Scientist: The target is a DinB-like domain-containing protein from the Bacteroidota/Chlorobiota group, possibly just one domain of it. Its sequence is MDQFGYLVDEITALRTVVDGLPDEILGGRPEPDALTMKELYGAIATLDAEVRRTRVDRIVDEEEPDLAPVDVDAEVYDAGWNDRAIDDILQEVKGARRALTERLETLPLDAWHRAATLEDETLTLFGLVHRMTKNDFQRLRDLGYRLHGAHLSEDDEPLPT

The starting design, a 63-residue minibinder, is MTPKEIAEDIKKIYEEFSEELKSLPFEQQPKGYILMYKAALAALDPGEDPEEAKELYKKYFKR

Predicted complex (target, then binder):
């Protein structure tokens, strides 16, 4: 319990850092090819609402479907997310995640053993959801690093030797 | 805690909890994954109640 409670507290603290940032920082592009923070959130919403939900529905409804790989970062780059208020983006993230988890909660255990092919690898729904979970925590970790750079000024760089 | 330290803790905790999930009987693993998704939502949604996730974890895992 303490370790999971600690995880929840850490993730919640990350959200608090986001709430304190001005909109121009959240929509700022750190490098020409990098996503903004708003686009990072947009990618999570797009994954849940379109990619992950579709994959779950297909593995349940079809026999060993061939799931398409998706470059969600390419889809969200400069696709209008930066013109939206962060609170509106977060509500979309919330809605997409709730719909996905509600879908998963309705599935019987037999559905979790069904298989699909993704990038020439055969996965059950267990394997698919494990990959989705790993991707989520990688994205939260990447968000934490991005927030660290935006939160701290460049004045915190170590002195040269 | 800085955002960088939070990011490193997320990586550590994911690895540890992922090992716990893999050790569960199959009939319990779906609940564990759904719980992780709900916990991650607390970072993604300012209206989410993080105490609900903690209470649900106590109910499922008793750790």
């Amino acid at each position: 319990m303490d370790q999971f409670g600690y995880l929840v507290d850490e993730i919640t603290a990350l959200r608090t850092v986001v709430d304190g940032l001005p909109d121009e920082i959240l929509g700022g592009r750190p490098e020409p090819d990098a996503l903004t923070m708003k686009e990072l959130y947009g990618a999570i919403a797009t994954l849940d609402a379109e990619v992950r939900r579709t994959r779950v529905d297909r593995i349940v409804d079809e026999e060993e479907p061939d799931l398409a790989p998706v470059d969600v970062d390419a889809e969200v780059y400069d696709a209008g997310w930066n013109d939206r208020a962060i609170d509106d983006i977060l509500q979309e993230v919330k809605g997409a995640r709730r719909a996905l988890t509600e879908r998963l909660e309705t599935l019987p255990l037999d559905a979790w053993h069904r298989a699909a092919t993704l990038e020439d690898e055969t996965l059950t729904l267990f394997g698919l959801v494990h990959r989705m979970t790993k991707n989520d925590f990688q994205r939260l970790r990447d968000l934490g690093y991005r927030l660290h750079g935006a939160h701290l000024s460049e004045d915190d760089e170590p002195l040269p030797t | 805690m800085t955002p960088k330290e939070i990011a490193e803790d997320i990586k550590k905790i994911y690895e540890e909890f992922s090992e716990e999930l893999k050790s569960l009987p199959f009939e319990q693993q779906p609940k564990g994954y759904i719980l992780m998704y709900k916990a991650a939502l607390a970072a993604l949604d300012p209206g989410e109640d993080p105490e609900e996730a903690k209470e649900l974890y106590k109910k499922y895992f008793k750790r």

What is the site like?

Colleague: It is almost entirely helical. The target offers hydrophobic side chains such as Phe4, Leu7, Trp112, Phe126 and Phe137, among charged ones such as Glu10, Arg15, Glu105 and Arg141. All structures and binding effects here are computed, not measured. Each variant is compared with the template, the best design so far. The residues replaced are the binder's, and the partners they touch are the target's.

Scientist: Would the binder bind better or worse after changing proline 30 to methionine, leucine 35 to valine and lysine 38 to histidine?

Colleague: Neither, predicted binding is similar, so the template stays. Met30 keeps proline's contacts with Trp112 and Phe126 and adds Leu109, while Val35 still touches Phe4. His38 gives up lysine's salt bridge to Glu105 and rests against Thr101, so that bridge may be dispensable.

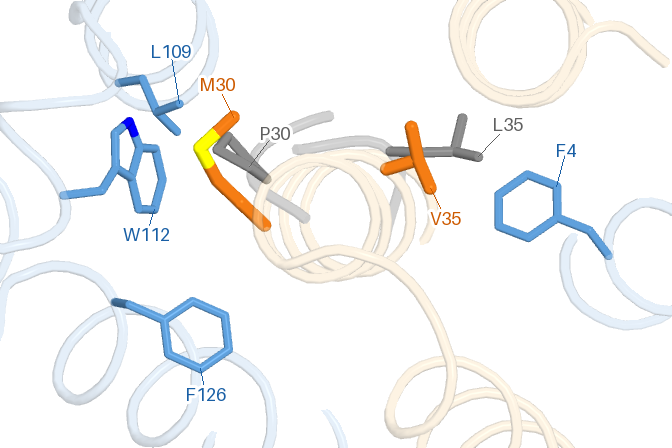
Proline 30 to methionine and leucine 35 to valine near Phe4, Trp112 and Phe126, with old side chains gray, new ones orange and target residues blue. The close-ups each come from a single predicted structure, whose polar contacts are dashed; the text goes by what most predictions agree on, which may be fewer bonds.

Scientist: Predict the outcome of methionine 36 to leucine.

Colleague: Complex formation is predicted to be favoured, and this variant becomes the template. Both side chains, in the binder's second helix, lie against Thr133 and Phe137. Leucine is less flexible and suits a helix, so it may fill that space at a lower cost in mobility.

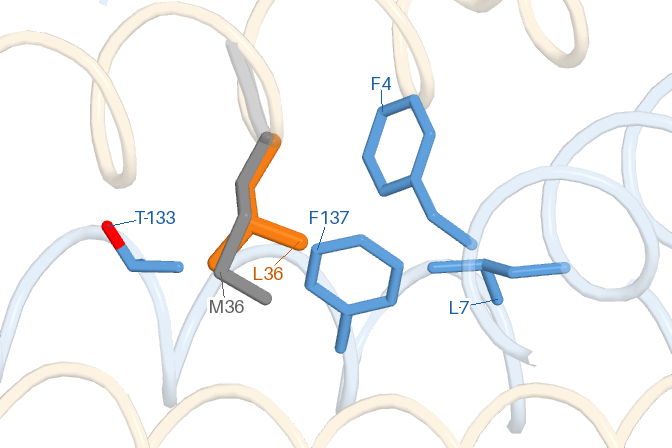
Methionine 36 to leucine, with the target's Phe4, Leu7, Thr133 and Phe137.

Scientist: What consequence do tyrosine 14 to arginine and tyrosine 33 to methionine have?

Colleague: Predicted binding becomes much weaker, with no reliable placement of the binder. In the template, Tyr14 lies against Thr133, Lys134 and Phe137 and hydrogen-bonds to the Lys134 backbone, while Tyr33 covers Val129, His130 and Thr133 and hydrogen-bonds to His130. Losing either ring could be responsible.

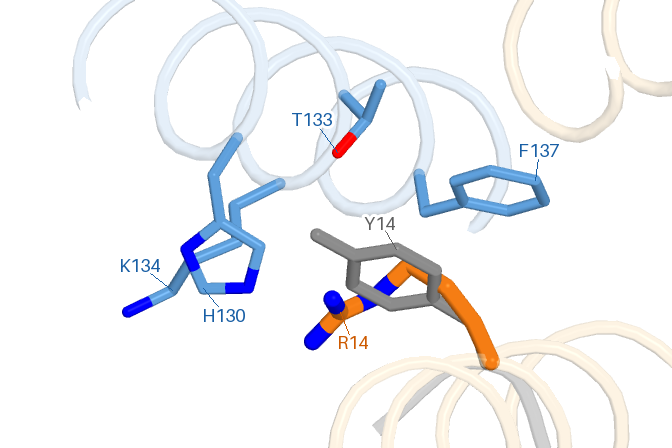
Tyrosine 14 to arginine, with the target's His130, Thr133, Lys134 and Phe137.

Scientist: Is complex formation favoured or disfavoured by proline 30 to isoleucine?

Colleague: Neither, by the prediction, and the replacement is not kept. Isoleucine meets Trp112 and Phe126 just as proline does. That aromatic patch apparently accepts several nonpolar shapes.

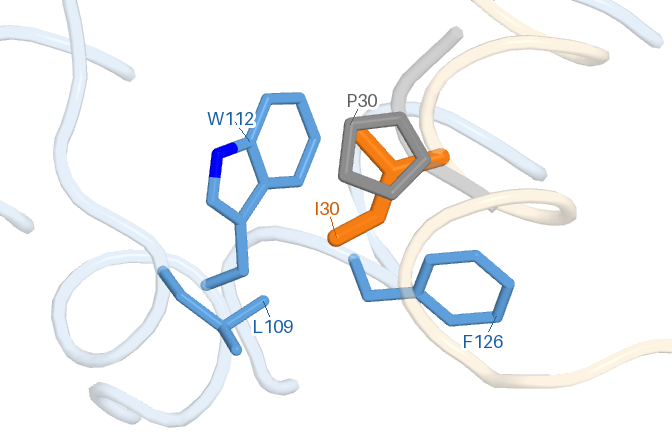
Proline 30 to isoleucine, with the target's Leu109, Trp112 and Phe126.

Scientist: Better or worse after glutamate 5 to tyrosine, lysine 38 to phenylalanine and tyrosine 57 to isoleucine?

Colleague: Far worse, the prediction says, and no convincing complex forms. In the template, Glu5 has no lasting partner, Lys38 pairs with Glu105, and Tyr57 rests on Phe4. The variant removes that charge pair and that aromatic contact together, so the cause is unresolved.

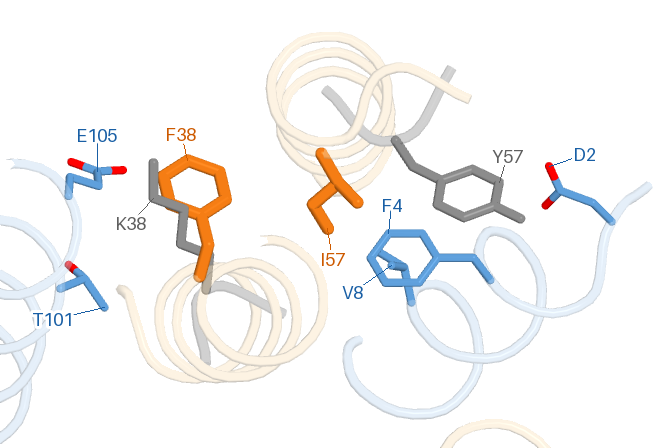
Tyrosine 57 to isoleucine and lysine 38 to phenylalanine, overlaid on the template's pose near the target's Phe4, Thr101 and Glu105.

Scientist: Predict the effect of tyrosine 14 to lysine with lysine 38 to tyrosine.

Colleague: Complex formation is predicted to be strongly disfavoured, again without a dependable binding arrangement. Lysine would put a positive charge where the ring meets Phe137 and Lys134, and Tyr38 cannot form the salt bridge to Glu105. Both resemble replacements in earlier poor variants, and neither is tested alone.

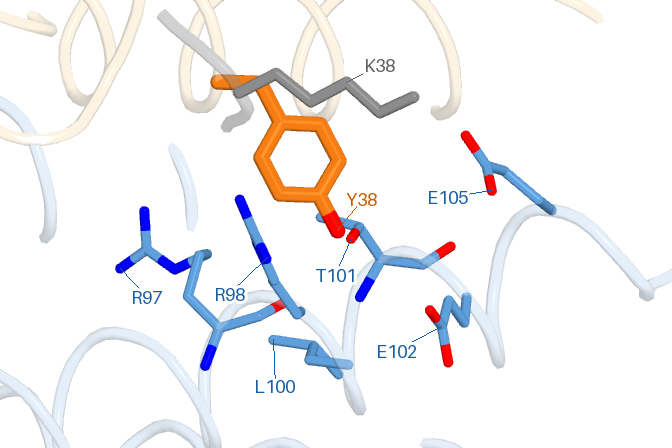
Lysine 38 to tyrosine, overlaid on the template's pose near the target's Arg97, Thr101 and Glu105.

Scientist: What follows from glutamate 8 to lysine, aspartate 9 to glutamate and proline 46 to arginine?

Colleague: Binding is expected to weaken greatly. Lys8 loses glutamate's salt bridge to Arg141 and hydrogen bond to Tyr145, and Glu9 loses aspartate's hydrogen bond to Tyr6. In the loop, Arg46 gains salt bridges to Asp19 and Asp87 but gives up proline's Leu90 contact and backbone hydrogen bond to Arg15. The new charge pairs apparently cannot compensate.

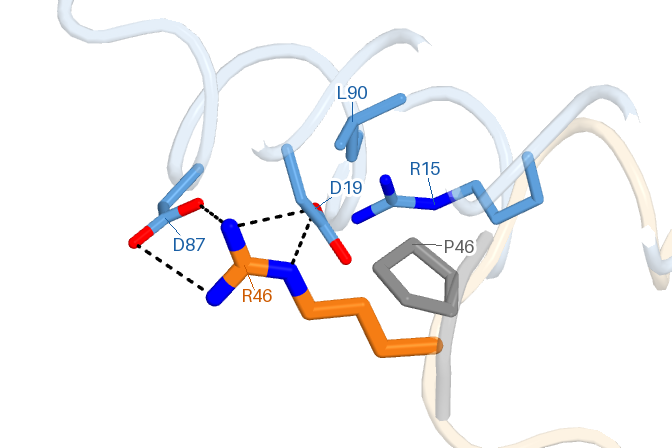
Proline 46 to arginine, with the target's Arg15, Asp19, Asp87 and Leu90.

Scientist: Is the complex favoured or disfavoured by tyrosine 37 to leucine, leucine 44 to isoleucine and alanine 53 to leucine?

Colleague: Strongly favoured in the prediction, making this the new template. Leu37 keeps Arg97, Thr101 and Thr133 but no longer reaches Leu100, Leu104 or Met132. Ile44 keeps Tyr41 and Val93 while leaving Leu140, and Leu53 touches Val8 where alanine touched Phe4. The binder's Ala40 now meets Asp136. Perhaps less bulk at 37 lets the helix settle, but no single replacement can take the credit.

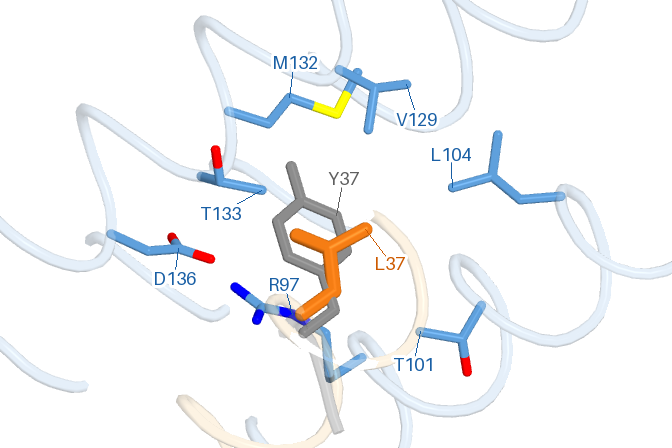
Tyrosine 37 to leucine, with the target's Arg97, Thr101, Leu104, Met132 and Thr133.

Scientist: Would binding be better or worse after methionine 1 to leucine and isoleucine 13 to valine?

Colleague: Neither, it should be similar, and the template stands. Met1 only brushes Glu10, and Leu1 has no regular partner. Val13 retains Tyr6 and Leu7 and adds Gln3, so the nonpolar contact survives the shortening.

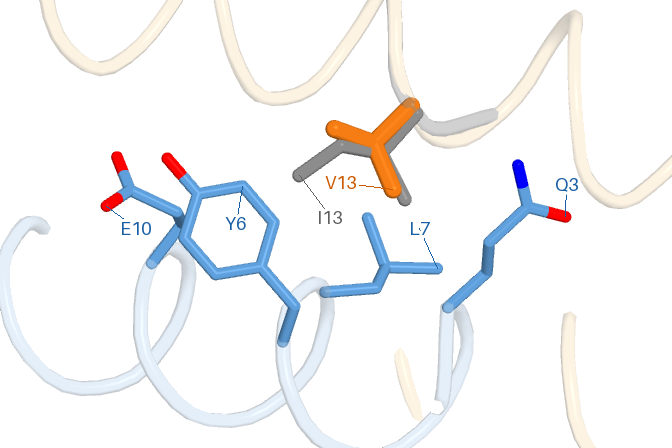
Isoleucine 13 to valine, with the target's Gln3, Tyr6, Leu7 and Glu10.

Scientist: Predict the outcome of glutamine 29 to methionine and alanine 39 to glycine.

Colleague: Complex formation is predicted to be disfavoured. Met29 touches Phe126 as glutamine does, but Gly39 loses alanine's contact with Phe4 and merely grazes Ile11. The missing methyl group and a looser second helix are plausible causes, though the replacements are not separated.

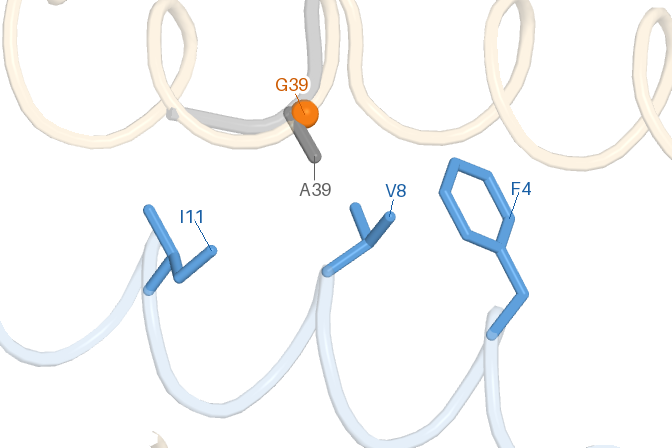
Alanine 39 to glycine, with the target's Phe4, Val8 and Ile11.

Scientist: What consequence do aspartate 9 to arginine and tyrosine 14 to aspartate have?

Colleague: Modelled binding becomes weaker. Arg9 turns a repulsion with Glu10 into a salt bridge but loses the hydrogen bond to Tyr6. Asp14 pairs with Lys134 and still touches Phe137, yet loses tyrosine's hydrogen bonds to Thr133 and the Lys134 backbone. Matching charges seem a poor substitute for the ring's fit.

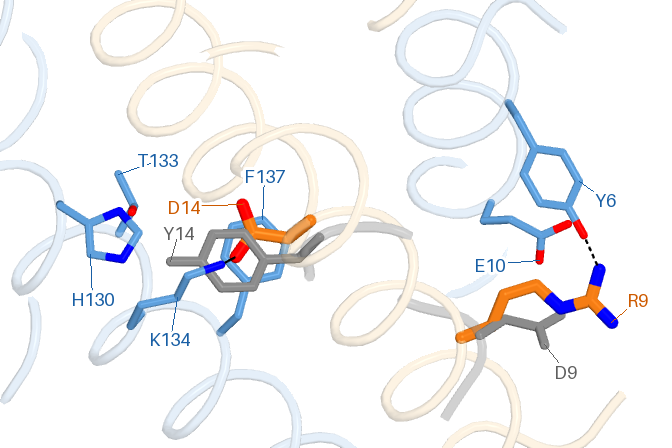
Tyrosine 14 to aspartate and aspartate 9 to arginine, with the target's Tyr6, Glu10, Lys134 and Phe137.

Scientist: Is formation favoured or disfavoured by glutamate 27 to tryptophan, aspartate 45 to tyrosine and proline 46 to glutamine?

Colleague: Heavily disfavoured, according to the prediction. Position 27 makes only glancing contact either way. Tyr45 loses aspartate's salt bridge to Lys94 and turns up at His130, while Gln46 loses proline's contact with Leu90. Such a change of partners suggests that the binder has shifted.

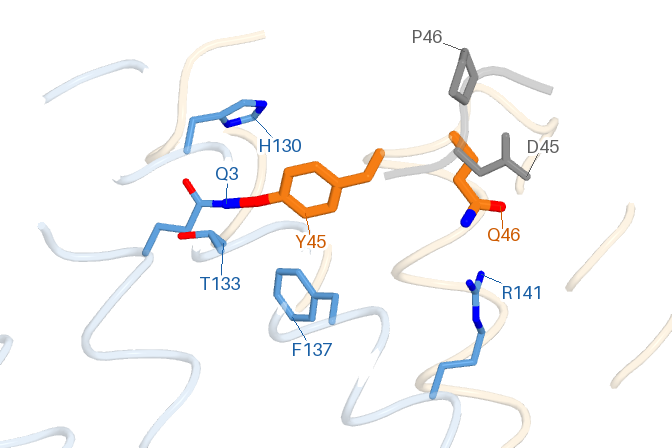
Aspartate 45 to tyrosine and proline 46 to glutamine near the target's His130, Thr133 and Phe137, with the old binder overlaid on the new pose.

Scientist: Better or worse after leucine 36 to asparagine?

Colleague: Much worse, in the model. Asparagine keeps Thr133 but loses Phe137, as does the binder's nearby Ala40. A polar amide probably pays for shedding water here and gets little back. Since the replacement is made alone, it points directly to a need for a hydrophobic side chain.

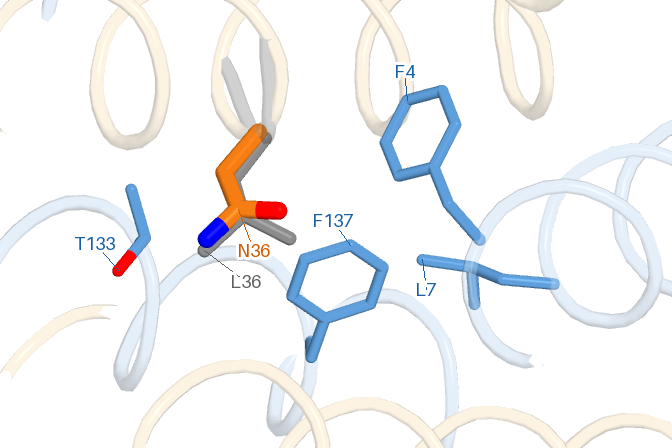
Leucine 36 to asparagine, with the target's Phe4, Leu7, Thr133 and Phe137.

Scientist: Predict what alanine 7 to glycine and isoleucine 13 to leucine do.

Colleague: Complex formation is predicted to be favoured, and both go into the template. Alanine sits against Arg141 and Gly144, whereas glycine only skims Leu140 and Arg141. Leu13 keeps Tyr6 and Leu7 and adds Glu10. The binder's Lys4 gains a backbone hydrogen bond with Gly144, and its Ile10 reaches Leu140. The first helix may be sitting closer, though either replacement could contribute.

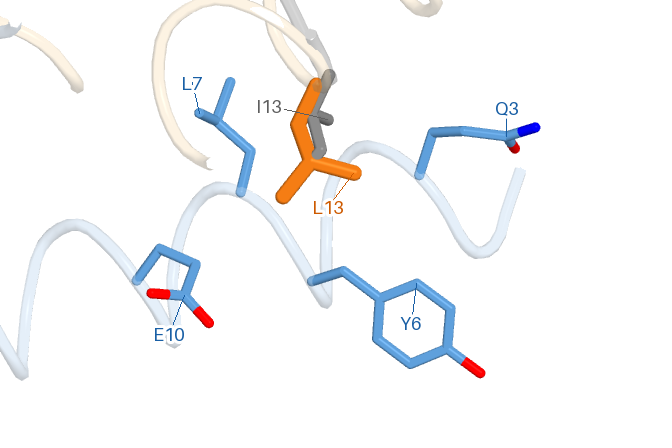
Isoleucine 13 to leucine, with the target's Gln3, Tyr6, Leu7 and Glu10.

Scientist: What happens to binding with isoleucine 10 to leucine, proline 30 to lysine and leucine 53 to glutamate?

Colleague: It is predicted to weaken. Leu10 keeps Leu7, Glu10 and Ile11 but loses Leu14, Phe137 and Leu140, so isoleucine's branching may fit better. Lys30 keeps Trp112 but loses Phe126, and Glu53 touches Phe4 as leucine now does. Both bring charge to nonpolar surfaces, which could add to the cost.

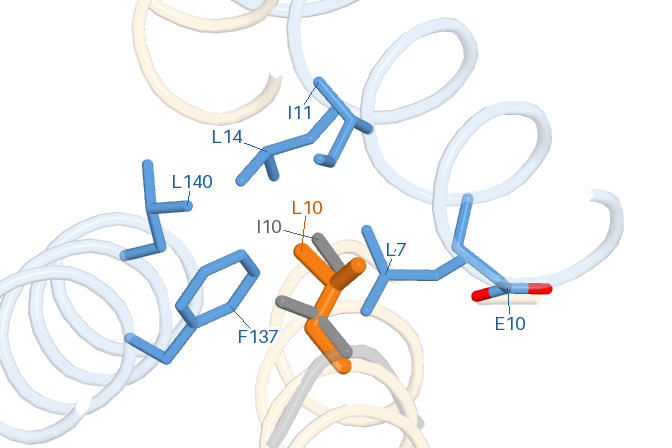
Isoleucine 10 to leucine, with the target's Leu7, Ile11, Leu14, Phe137 and Leu140.

Scientist: Is the complex favoured or disfavoured by leucine 35 to aspartate and glutamate 48 to aspartate?

Colleague: Strongly disfavoured, as computed. Asp35 hardly reaches Phe4, which leucine rests on, and a carboxylate is a poor partner for that ring. Asp48 loses the backbone hydrogen bond to Arg15 and only grazes Lys94 and Arg98. Either loss could matter.

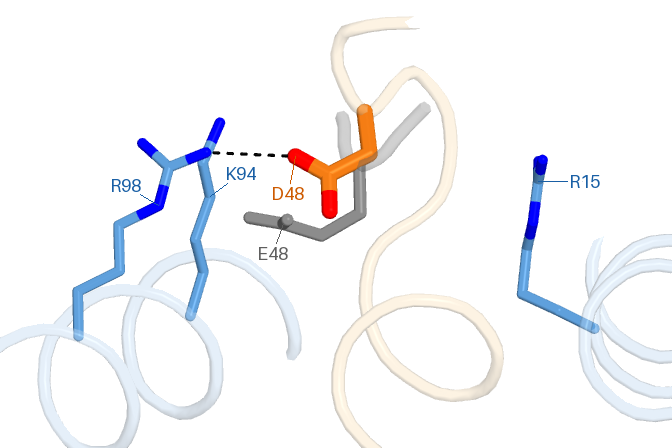
Glutamate 48 to aspartate, with the target's Arg15, Lys94 and Arg98.

Scientist: Would the binder bind better or worse after lysine 4 to isoleucine, isoleucine 34 to tyrosine and leucine 41 to methionine?

Colleague: Neither, predicted binding hardly moves, and none is adopted. Ile4 keeps Tyr145 and His148 but loses the backbone bond with Gly144. Tyr34 trades Leu104 for Thr101, and Met41 keeps Val93 and Arg97 while leaving Lys94. The binder's Lys38 also loses its bridge to Glu105, again without evident cost.

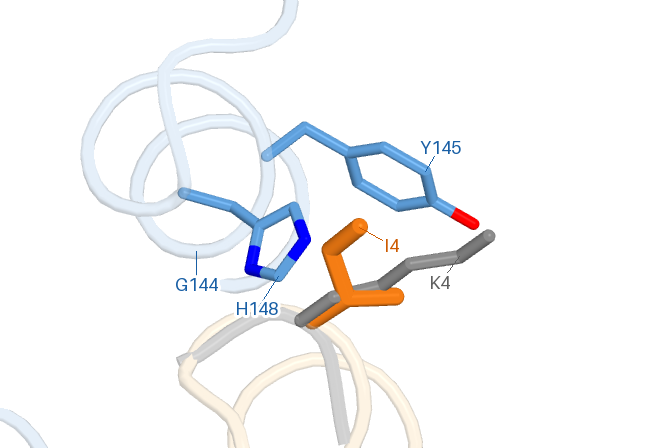
Lysine 4 to isoleucine, with the target's Gly144, Tyr145 and His148.

Scientist: Predict the outcome of leucine 36 to phenylalanine and proline 50 to aspartate.

Colleague: Complex formation is predicted to be greatly disfavoured. Phe36 keeps Thr133 and Phe137 and adds Phe4, but may be too bulky. Asp50 leaves Arg15 for Val8 and a hydrogen bond to Thr12, bringing its negative charge close to Asp9. The binder's Glu8 also loses its bridge to Arg141. Crowding, repulsion or both could explain it.

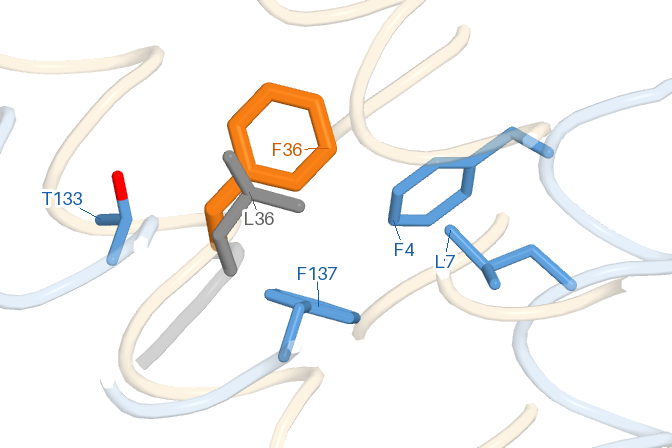
Leucine 36 to phenylalanine, with the target's Phe4, Leu7, Thr133 and Phe137.

Scientist: What consequence do lysine 38 to phenylalanine and proline 46 to tyrosine have?

Colleague: Predicted binding becomes far weaker, with no trustworthy complex to inspect. In the template, Lys38 touches Thr101 and pairs with Glu105, while Pro46 lightly brushes Arg15, Asp19 and Leu90. That bridge seems expendable, so ring bulk or a changed loop shape is a likelier cause.

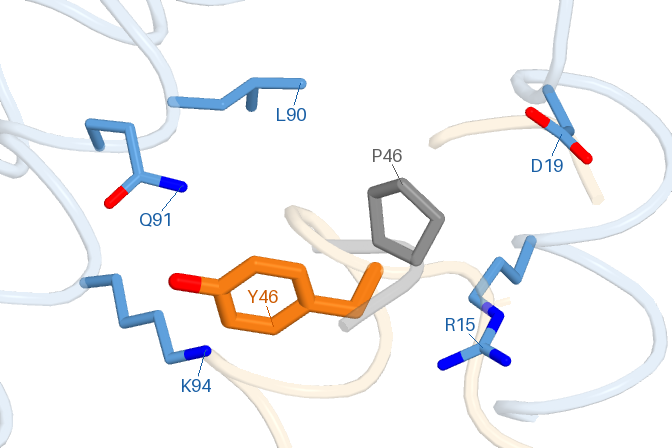
Proline 46 to tyrosine, overlaid on the template's pose near the target's Arg15, Asp19 and Leu90.

Scientist: Which design is best overall?

Colleague: The current template, which carries Gly7, Leu13, Leu36, Leu37, Ile44 and Leu53. It is predicted to bind far better than the start, with a confidently modelled interface. Its sequence is MTPKEIGEDIKKLYEEFSEELKSLPFEQQPKGYILLLKAALAAIDPGEDPEELKELYKKYFKR

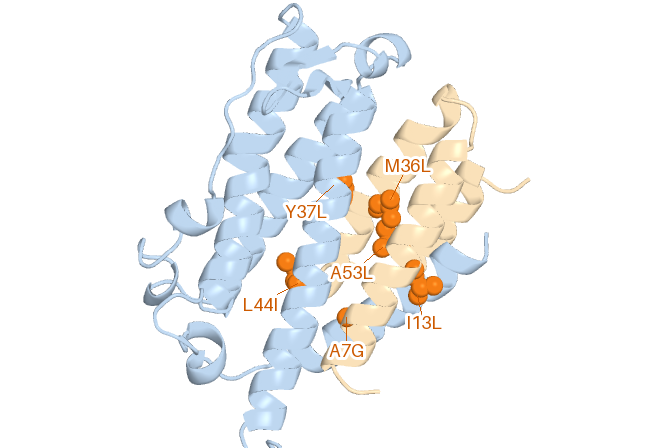
The final complex, with the target pale blue, the binder pale orange and side chains that differ from the start as orange spheres.

Scientist: So what does this target want from a binder?

Colleague: The predictions favour well-fitted nonpolar side chains, most clearly leucine at binder position 36, against the target's Thr133 and Phe137. They favour the binder's Ile10 and Tyr14 around that same Phe137, its Leu35 and Ala39 against Phe4, a nonpolar residue at 30 against Trp112 and Phe126, and Glu8 paired with the target's Arg141. The binder's Leu37, Ile44 and Leu53 are favoured as a set, as are Gly7 and Leu13.

They argue against asparagine at 36. Less certainly, since these changes always come with others, they argue against phenylalanine there, charges at 14, 30 or 35, phenylalanine or tyrosine at 38, and replacing the binder's Pro46. In these models, new salt bridges do not rescue a variant that loses nonpolar fit.